The target is SH3 domain-binding glutamic acid-rich-like protein.

Target sequence: MPIKVYYTSTASSSKLEGNQRKIDMILTAKKIEFEKLDVASSEENKKKMRELMGDDKAVAPQIFNDDQYCGNFEKFEEANESDTLKEFLKLE

Starting nanobody, numbered sequentially along the chain shown: QVQLVESGGGLVQAGGSLRLSCAASGFTGRILVYHWYRQAPGKEREWVAAINNKGGTTHYADSVKGRFTISRDNAKNTVYLQMNSLKPEDTAVYYCNVLVYDPGHPYDWYWGQGTQVTVSA

Backbone model:
Amino acid sequence: MPIKVYYTSTASSSKLEGNQRKIDMILTAKKIEFEKLDVASSEENKKKMRELMGDDKAVAPQIFNDDQYCGNFEKFEEANESDTLKEFLKLE
Amino acid sequence: QVQLVESGGGLVQAGGSLRLSCAASGFTGRILVYHWYRQAPGKEREWVAAINNKGGTTHYADSVKGRFTISRDNAKNTVYLQMNSLKPEDTAVYYCNVLVYDPGHPYDWYWGQGTQVTVSA
């Protein structure tokens, strides 16, 4: 199942930019293939992300395995720090 | 503490039906999505179905479309899975899983302990 990262190309803060970069860097370093889906340039991406999460107010970044929601940045970071990233990403 | 309690599993012959229930309690915030997953012996856990709490939109894995129906009762914080035309390959432990939003702990997942479904030929 391919990993999908919904992100925003128009991030409103340097923290958000940094968090999105950290997701990219960690997945790349662990050689986990992923697709990036921009919610700022695509209303369709934003609507799909929100539908799959059941939250019409959800904002990027959000991590999925195919159409299965895995979590936000904080949960991703917790999983990486506890060495449970594969379980978090539903790859096991 | 958040608890998810599944029930309704059992042994059934192929072509039969079962109805699973999962009651959620002990959480704060609001449930966003109910899920059912299953895991057969020696296999990875696989997603089965989802229902959005708001609006009640449903989604199904291809392997169960037309045979399984997910529903919920918001007053009871309970999700159901009606399983019809069961096949031996549906044999698995079935888990409910909920996505909960709370401003202090946004987007936490909670898992049940599972209920065994065994479908004999």
């Amino acid at each position: 199942m391919p990993i999908k990262v919904y992100y925003t190309s128009t991030a409103s803060s340097s923290k958000l930019e940094g968090n999105q970069r950290k997701i990219d860097m960690i997945l790349t370093a662990k050689k986990i293939e992923f697709e990036k889906l921009d919610v700022a340039s695509s209303e369709e991406n934003k609507k799909k992300m929100r539908e799959l999460m059941g939250d019409d107010k959800a904002v990027a970044p959000q991590i999925f395995n195919d159409d299965q929601y895995c979590g936000n940045f904080e949960k991703f970071e917790e999983a990486n720090e506890s060495d449970t990233l594969k379980e978090f990403l539903k790859l096991e | 503490q958040v608890q998810l309690v599944e029930s309704g599993g059992g042994l059934v012959q192929a072509g039969g039906s079962l109805r699973l229930s999962c009651a959620a309690s002990g959480f704060t915030g609001r449930i966003l999505v109910y899920h059912w997953y299953r895991q057969a012996p020696g296999k990875e856990r696989e997603w089965v179905a989802a229902i959005n709490n708001k609006g009640g939109t449903t989604h199904y894995a291809d392997s169960v479309k037309g045979r399984f129906t997910i529903s919920r009762d918001n007053a009871k914080n309970t999700v159901y899975l009606q399983m019809n035309s069961l096949k031996p390959e549906d044999t698995a432990v079935y888990y409910c899983n909920v996505l909960v939003y709370d401003p202090g702990h946004p987007y936490d997942w909670y898992w049940g302990q599972g209920t065994q479904v065994t479908v004999s030929a």

Every structure described here, and every gain, loss or lack of change in binding, is a computational estimate and not a laboratory measurement.

The first trial made the substitutions N52Y/Y101G/D108A in the starting design, and the calculation strongly disfavored the set. In the template, Asn52 in CDR2 used its side chain to hydrogen-bond to the backbone of the target's Glu51. In CDR3, Tyr101 made only slight contact with the target's Asp55, while Asp108 formed a salt bridge with the target's Lys75. The triple variant could not be placed with confidence, so its new contacts are unknown. Alanine carries no charge and cannot pair with Lys75, which may have contributed, but the three changes were not separated. The starting design remained the template.

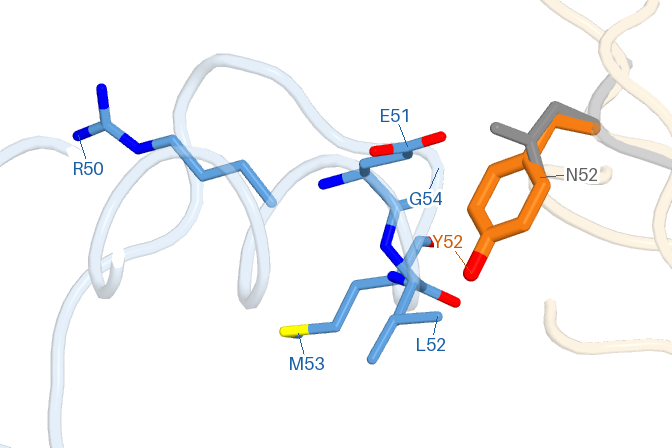
Asn52 (gray) and its replacement tyrosine (orange), laid onto the earlier design's pose near the target's Arg50, Glu51, Leu52, Met53 and Gly54 (blue). Throughout, dashed lines are the polar contacts of just the one model drawn; the text goes by what most predictions agree on, which may be fewer bonds.

The second trial combined V33A in CDR1 with L99I and W109Q in CDR3, and computed binding went up. Val33 had packed against the target's Met53; Ala33 touched Leu52, Met53 and Gly54 only lightly. Ile99 kept the packing of Leu99 on Met53 and Tyr69. Trp109 had packed on Tyr69 and hydrogen-bonded to the backbone of Cys70, whereas the Gln109 side chain bonded to the backbone of both residues and still packed on Tyr69. Nearby, the binder's His35 gained packing on Leu52 and a hydrogen bond to its backbone, while Asn52 lost its bond to Glu51 and Tyr37 exchanged a hydrogen bond to Gln68 for packing. The polar amide of glutamine probably suits this exposed backbone, though the gain belongs to the set as a whole. The triple variant became the template.

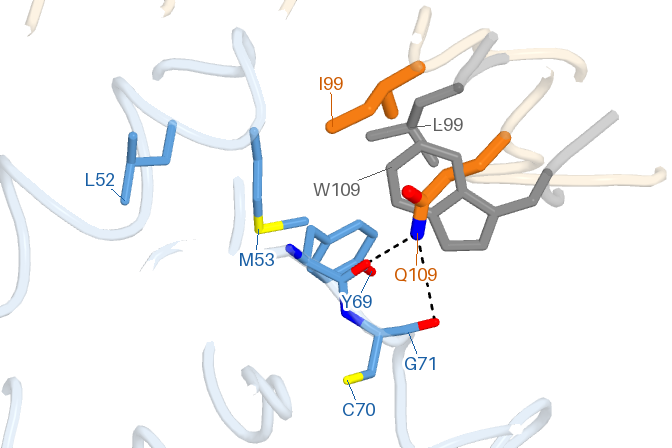
W109Q and L99I, shown with the target's Leu52, Met53, Tyr69, Cys70 and Gly71.

The third trial tested T57A, a single substitution in CDR2, and it was predicted to be beneficial. Thr57 had packed on the target's Glu51, and Ala57 did the same with a smaller side chain. Threonine's hydroxyl had made no hydrogen bond to the target here, so a nonpolar residue may simply lose nothing by replacing it. The contacts alone do not account for the improvement. With Ala57 in place, this design became the template.

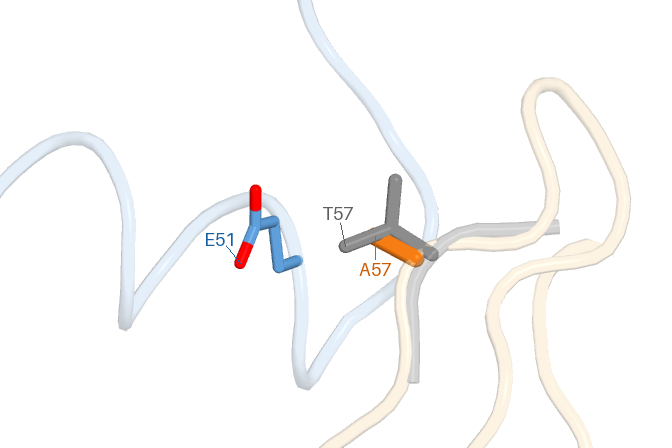
T57A in CDR2, beside the target's Glu51.

The fourth trial replaced a CDR3 valine through V100T, and the effect was predicted to be neutral. Neither Val100 nor Thr100 had a lasting contact with the target. Exchanging a methyl group for a hydroxyl at a site that does not meet the target would be expected to matter little. The template was left unchanged, with Val100 retained.

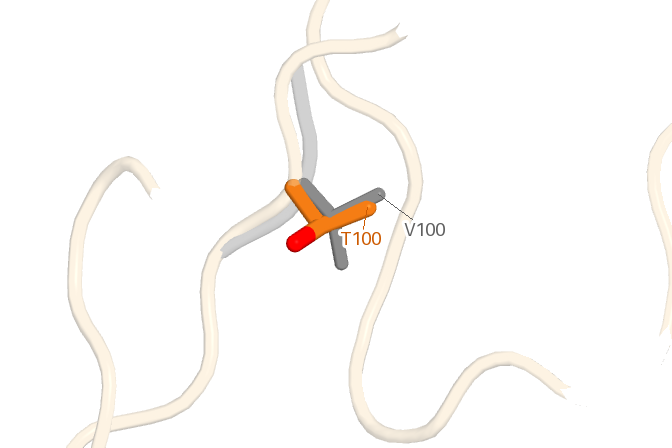
V100T in CDR3, with no target residue close enough to be drawn.

In the fifth trial A50Y/Y107K altered CDR2 and CDR3 together, and computed binding went down sharply. Ala50 had grazed the target's Leu52. Tyr107 had done far more, packing on Met53, Asp55 and Tyr69 and hydrogen-bonding to Asp55. No reliable arrangement was predicted for the variant. Lysine could in principle attract Asp55, but it lacks the aromatic ring that had covered Met53 and Tyr69, which may be part of the problem; the bulkier Tyr50 may be another. The pair was not carried forward.

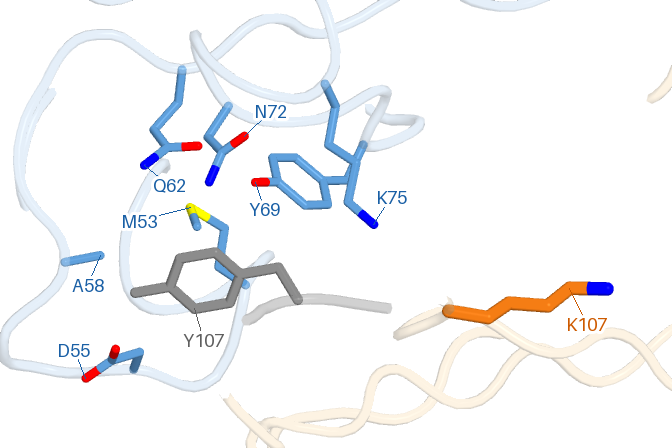
Y107K, laid onto the earlier design's pose, with the target's Met53, Asp55, Ala58, Gln62, Tyr69, Asn72 and Lys75.

The sixth trial returned to CDR2 with N52L alone, and the calculation strongly disfavored it. By this stage Asn52 touched the target's Glu51 and Gly54 only lightly, so little direct contact was at stake. Even so, the model lost confidence in how the leucine variant would sit. A greasy side chain is probably a poor match for the charged neighborhood of Glu51. Asn52 stayed in the template.

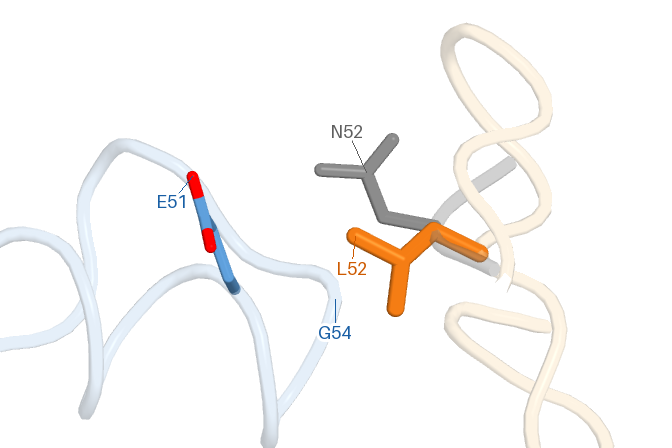
N52L in CDR2, near the target's Glu51 and Gly54.

The seventh trial paired N52S with A57I, again in CDR2, and the pair was predicted to be beneficial. Ser52 kept the same light touch on the target's Glu51 and Gly54 that Asn52 had made, and Ile57 packed on Glu51 as Ala57 had. One reading is that serine stays small and polar at position 52 while isoleucine offers more nonpolar surface at position 57. The contact list is essentially unchanged, however, and the trial does not show which substitution helped. Both were carried into the new template.

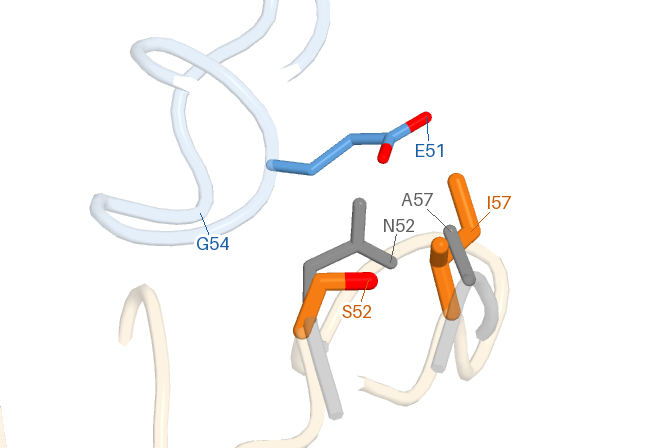
N52S and A57I, beside the target's Glu51 and Gly54.

The eighth trial changed three CDR3 residues, I99L/P106G/Q109F, and computed binding fell steeply. Ile99 had packed on the target's Met53 and Tyr69, Pro106 had made slight contact with Asn72 and Lys75, and the Gln109 side chain had hydrogen-bonded to the backbone of Tyr69 and Cys70. The variant's placement was too uncertain to compare contacts. Phenylalanine cannot make the side-chain hydrogen bonds of glutamine, a likely cost, although the other two changes may share the blame. The template stood.

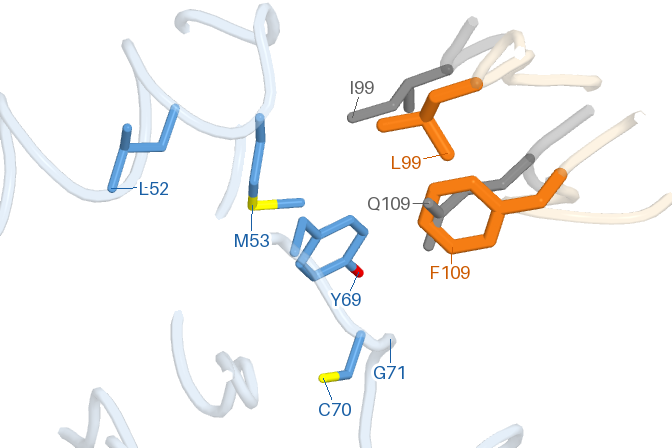
I99L and Q109F, with the target's Leu52, Met53, Tyr69, Cys70 and Gly71.

The ninth trial examined position 99 by itself with I99W, and the substitution was predicted to be strongly deleterious. Ile99 was the CDR3 residue packed against the target's Met53 and Tyr69. With tryptophan there, the model no longer settled on a trustworthy complex. Both side chains are largely nonpolar, so the likelier difficulty is size: the bulky indole may not fit where isoleucine did. Ile99 was kept.

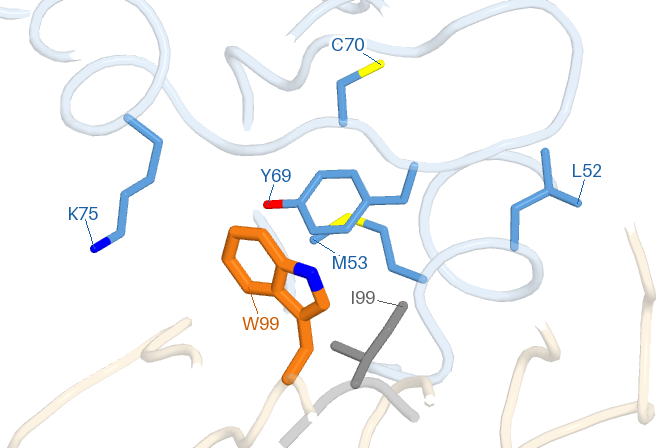
I99W, with the target's Leu52, Met53, Tyr69, Cys70 and Lys75.

The tenth trial joined I57H/H59Q in CDR2 to Y107N in CDR3, and the calculation strongly disfavored the combination. Ile57 had packed on the target's Glu51; His59 had packed on Glu51 and Leu52 and hydrogen-bonded to Glu51; Tyr107 had covered Met53, Asp55 and Tyr69 and bonded to Asp55. No dependable pose emerged for the variant. Asparagine is polar but has no aromatic ring, so lost packing at position 107 is a plausible contributor, though none of the three changes was tested individually. The template did not change.

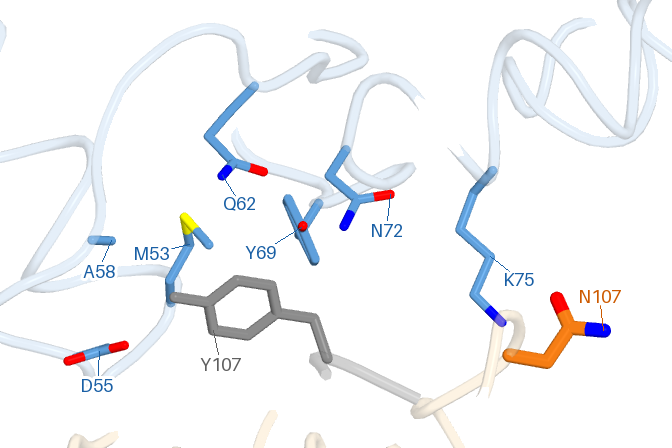
Y107N, laid onto the earlier design's pose, with the target's Met53, Asp55, Ala58, Gln62, Tyr69, Asn72 and Lys75.

The eleventh trial made the CDR1 substitution L32S, and computed binding went down, though less severely than in the trials that lost their pose. Leu32 had packed on the target's Gly54. Ser32 retained that packing and added a side-chain hydrogen bond to the backbone of Met53, while the binder's Arg30 gained a salt bridge with Asp55. Against these gains, Ile99 lost its packing on Met53. Giving up nonpolar contact may have outweighed the new polar bonds. Leu32 remained in the template.

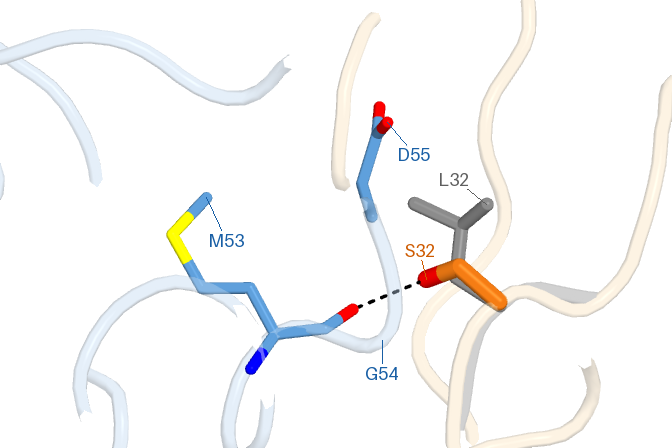
L32S in CDR1, near the target's Met53, Gly54 and Asp55.

The twelfth trial placed a polar residue in CDR1 through A33N, and it was predicted to be strongly deleterious. Ala33 had made only light contact with the target's Leu52, Met53 and Gly54. The asparagine variant had no confidently predicted position. Asparagine is both larger and more polar than alanine, and either property could be unwelcome beside Leu52 and Met53. Ala33 was retained.

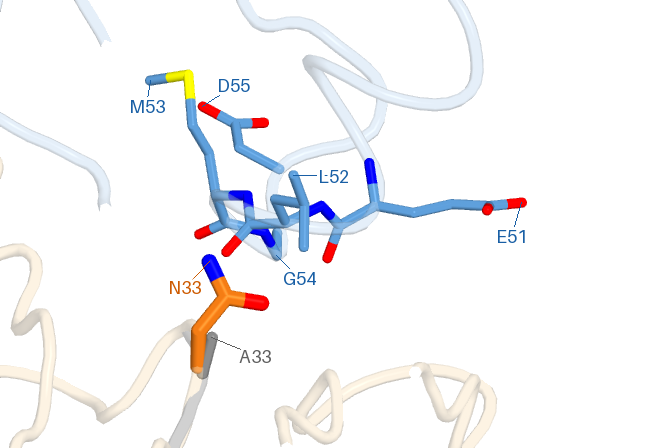
A33N, laid onto the earlier design's pose, with the target's Glu51, Leu52, Met53, Gly54 and Asp55.

The thirteenth trial combined H59W in CDR2 with Y107L/D108S in CDR3, and computed binding dropped heavily. The template's His59 had bonded to the target's Glu51, Tyr107 had bonded to Asp55 while packing on Met53 and Tyr69, and Asp108 had paired with Lys75. The model gave no secure view of the replacements. Leucine cannot hydrogen-bond through its side chain and serine carries no charge, so lost polar pairing is a reasonable suspicion, but the shares cannot be divided. The set was dropped.

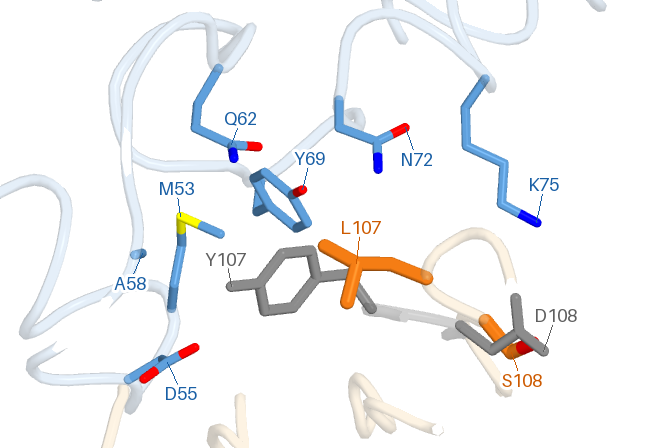
Y107L and D108S, laid onto the earlier design's pose, with the target's Met53, Asp55, Ala58, Gln62, Tyr69, Asn72 and Lys75.

The fourteenth trial brought together L32Y, S52I and I99M, one from each CDR, and the calculation strongly disfavored them. Leu32 had packed on the target's Gly54, Ser52 had lightly touched Glu51 and Gly54, and Ile99 had packed on Met53 and Tyr69. The resulting complex was not predicted with confidence. Isoleucine at position 52 again put a nonpolar side chain near Glu51, as N52L had, which may have hurt; the other two changes remain unresolved. The template was kept.

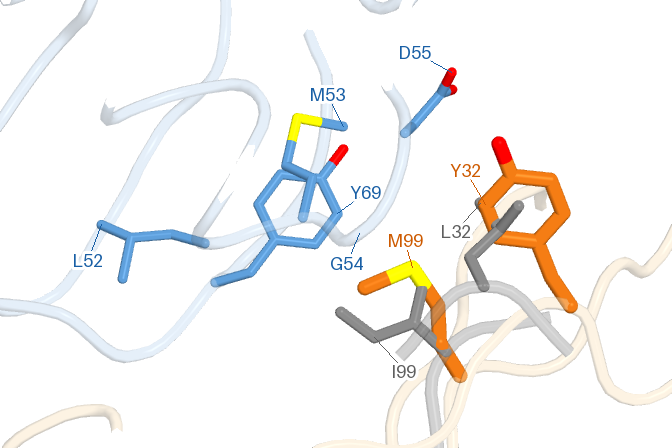
L32Y and I99M, with the target's Leu52, Met53, Gly54, Asp55 and Tyr69.

The fifteenth trial tested P106L alone in CDR3, and it was predicted to be strongly deleterious. Pro106 had made slight contact with the target's Asn72 and Lys75; Leu106 kept only the touch on Asn72. So small a loss does not explain so large a drop. Proline is unusually rigid, and its effect on the loop's shape may matter more than its contacts. Pro106 stayed.

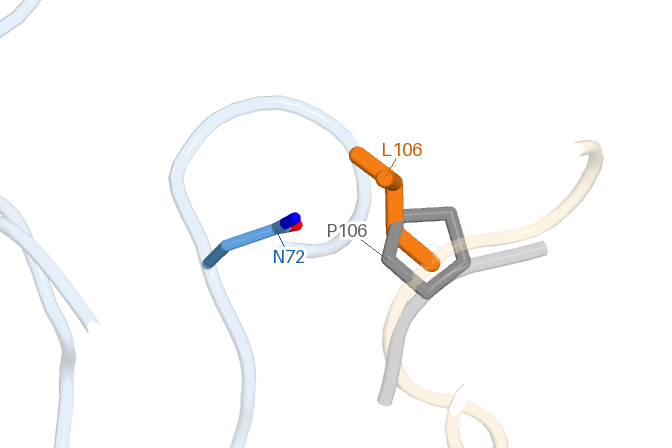
P106L in CDR3, near the target's Asn72.

The sixteenth trial joined S52A in CDR2 to I99L/Y107P in CDR3, and computed binding again went down sharply. Ser52 had only brushed the target's Glu51 and Gly54, Ile99 had packed on Met53 and Tyr69, and Tyr107 had packed on Met53, Asp55 and Tyr69 and hydrogen-bonded to Asp55. No pose could be trusted for the variant. Proline has neither tyrosine's ring nor its hydroxyl, so position 107 is a natural suspect, though not a proven one. The set was not adopted.

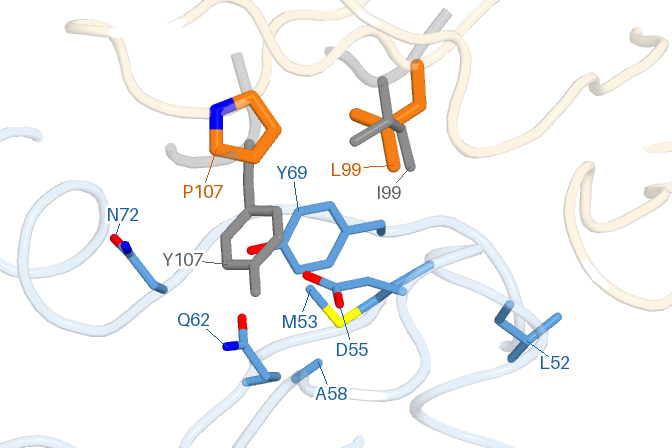
Y107P and I99L, with the target's Leu52, Met53, Asp55, Ala58, Gln62, Tyr69 and Asn72.

The template from the seventh trial therefore stood as the overall best, predicted to bind far better than the starting design. It carries V33A, N52S, T57I, L99I and W109Q.

Final design: QVQLVESGGGLVQAGGSLRLSCAASGFTGRILAYHWYRQAPGKEREWVAAISNKGGITHYADSVKGRFTISRDNAKNTVYLQMNSLKPEDTAVYYCNVIVYDPGHPYDQYWGQGTQVTVSA

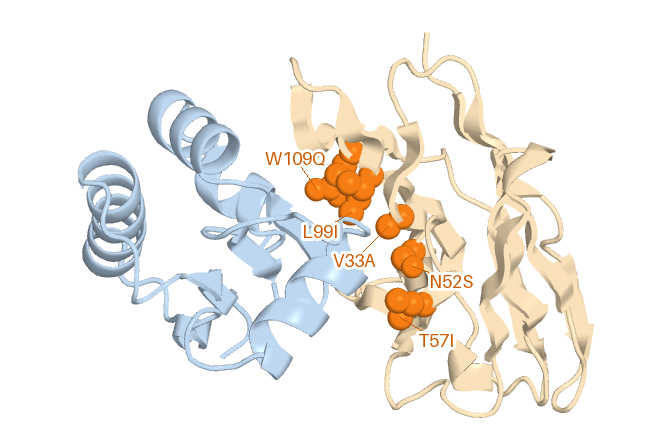
The whole final complex, with the target in pale blue, the binder in pale orange and the side chains that differ from the start as orange spheres.

The predictions favor a binder that meets this target mainly through CDR2 and CDR3. At position 99, a medium-sized aliphatic residue suits the nonpolar packing on Met53 and Tyr69. Isoleucine served in the best design and leucine in the starting one, though returning to leucine was tried only within failing sets; tryptophan alone was strongly disfavored. At position 107, tyrosine combines packing on Met53, Asp55 and Tyr69 with a hydrogen bond to Asp55. Lysine, asparagine, leucine and proline all appeared in failing sets, always with other changes, so the case for tyrosine is consistent but not isolated.

Polar and charged partners matter around this core. Glutamine at position 109 can bond to the backbone of Tyr69 and Cys70, aspartate at 108 can pair with Lys75, and histidine at 59 can bond to Glu51; replacements for each were tested only in combination. Lys54, never varied, forms a salt bridge with Asp56.

Small differences count at the edges. Position 33 favors a small nonpolar residue over asparagine, position 32 favors leucine over serine, and position 57 accepts alanine or isoleucine against Glu51. Position 52 is best kept small and polar, since leucine alone was strongly disfavored, and proline at 106 is best left alone even though its contacts are slight. Position 100 tolerated threonine and offers little to gain. Above all, the predictions advise against oversized residues at 99, nonpolar bulk at 52, and giving up the aromatic ring at 107.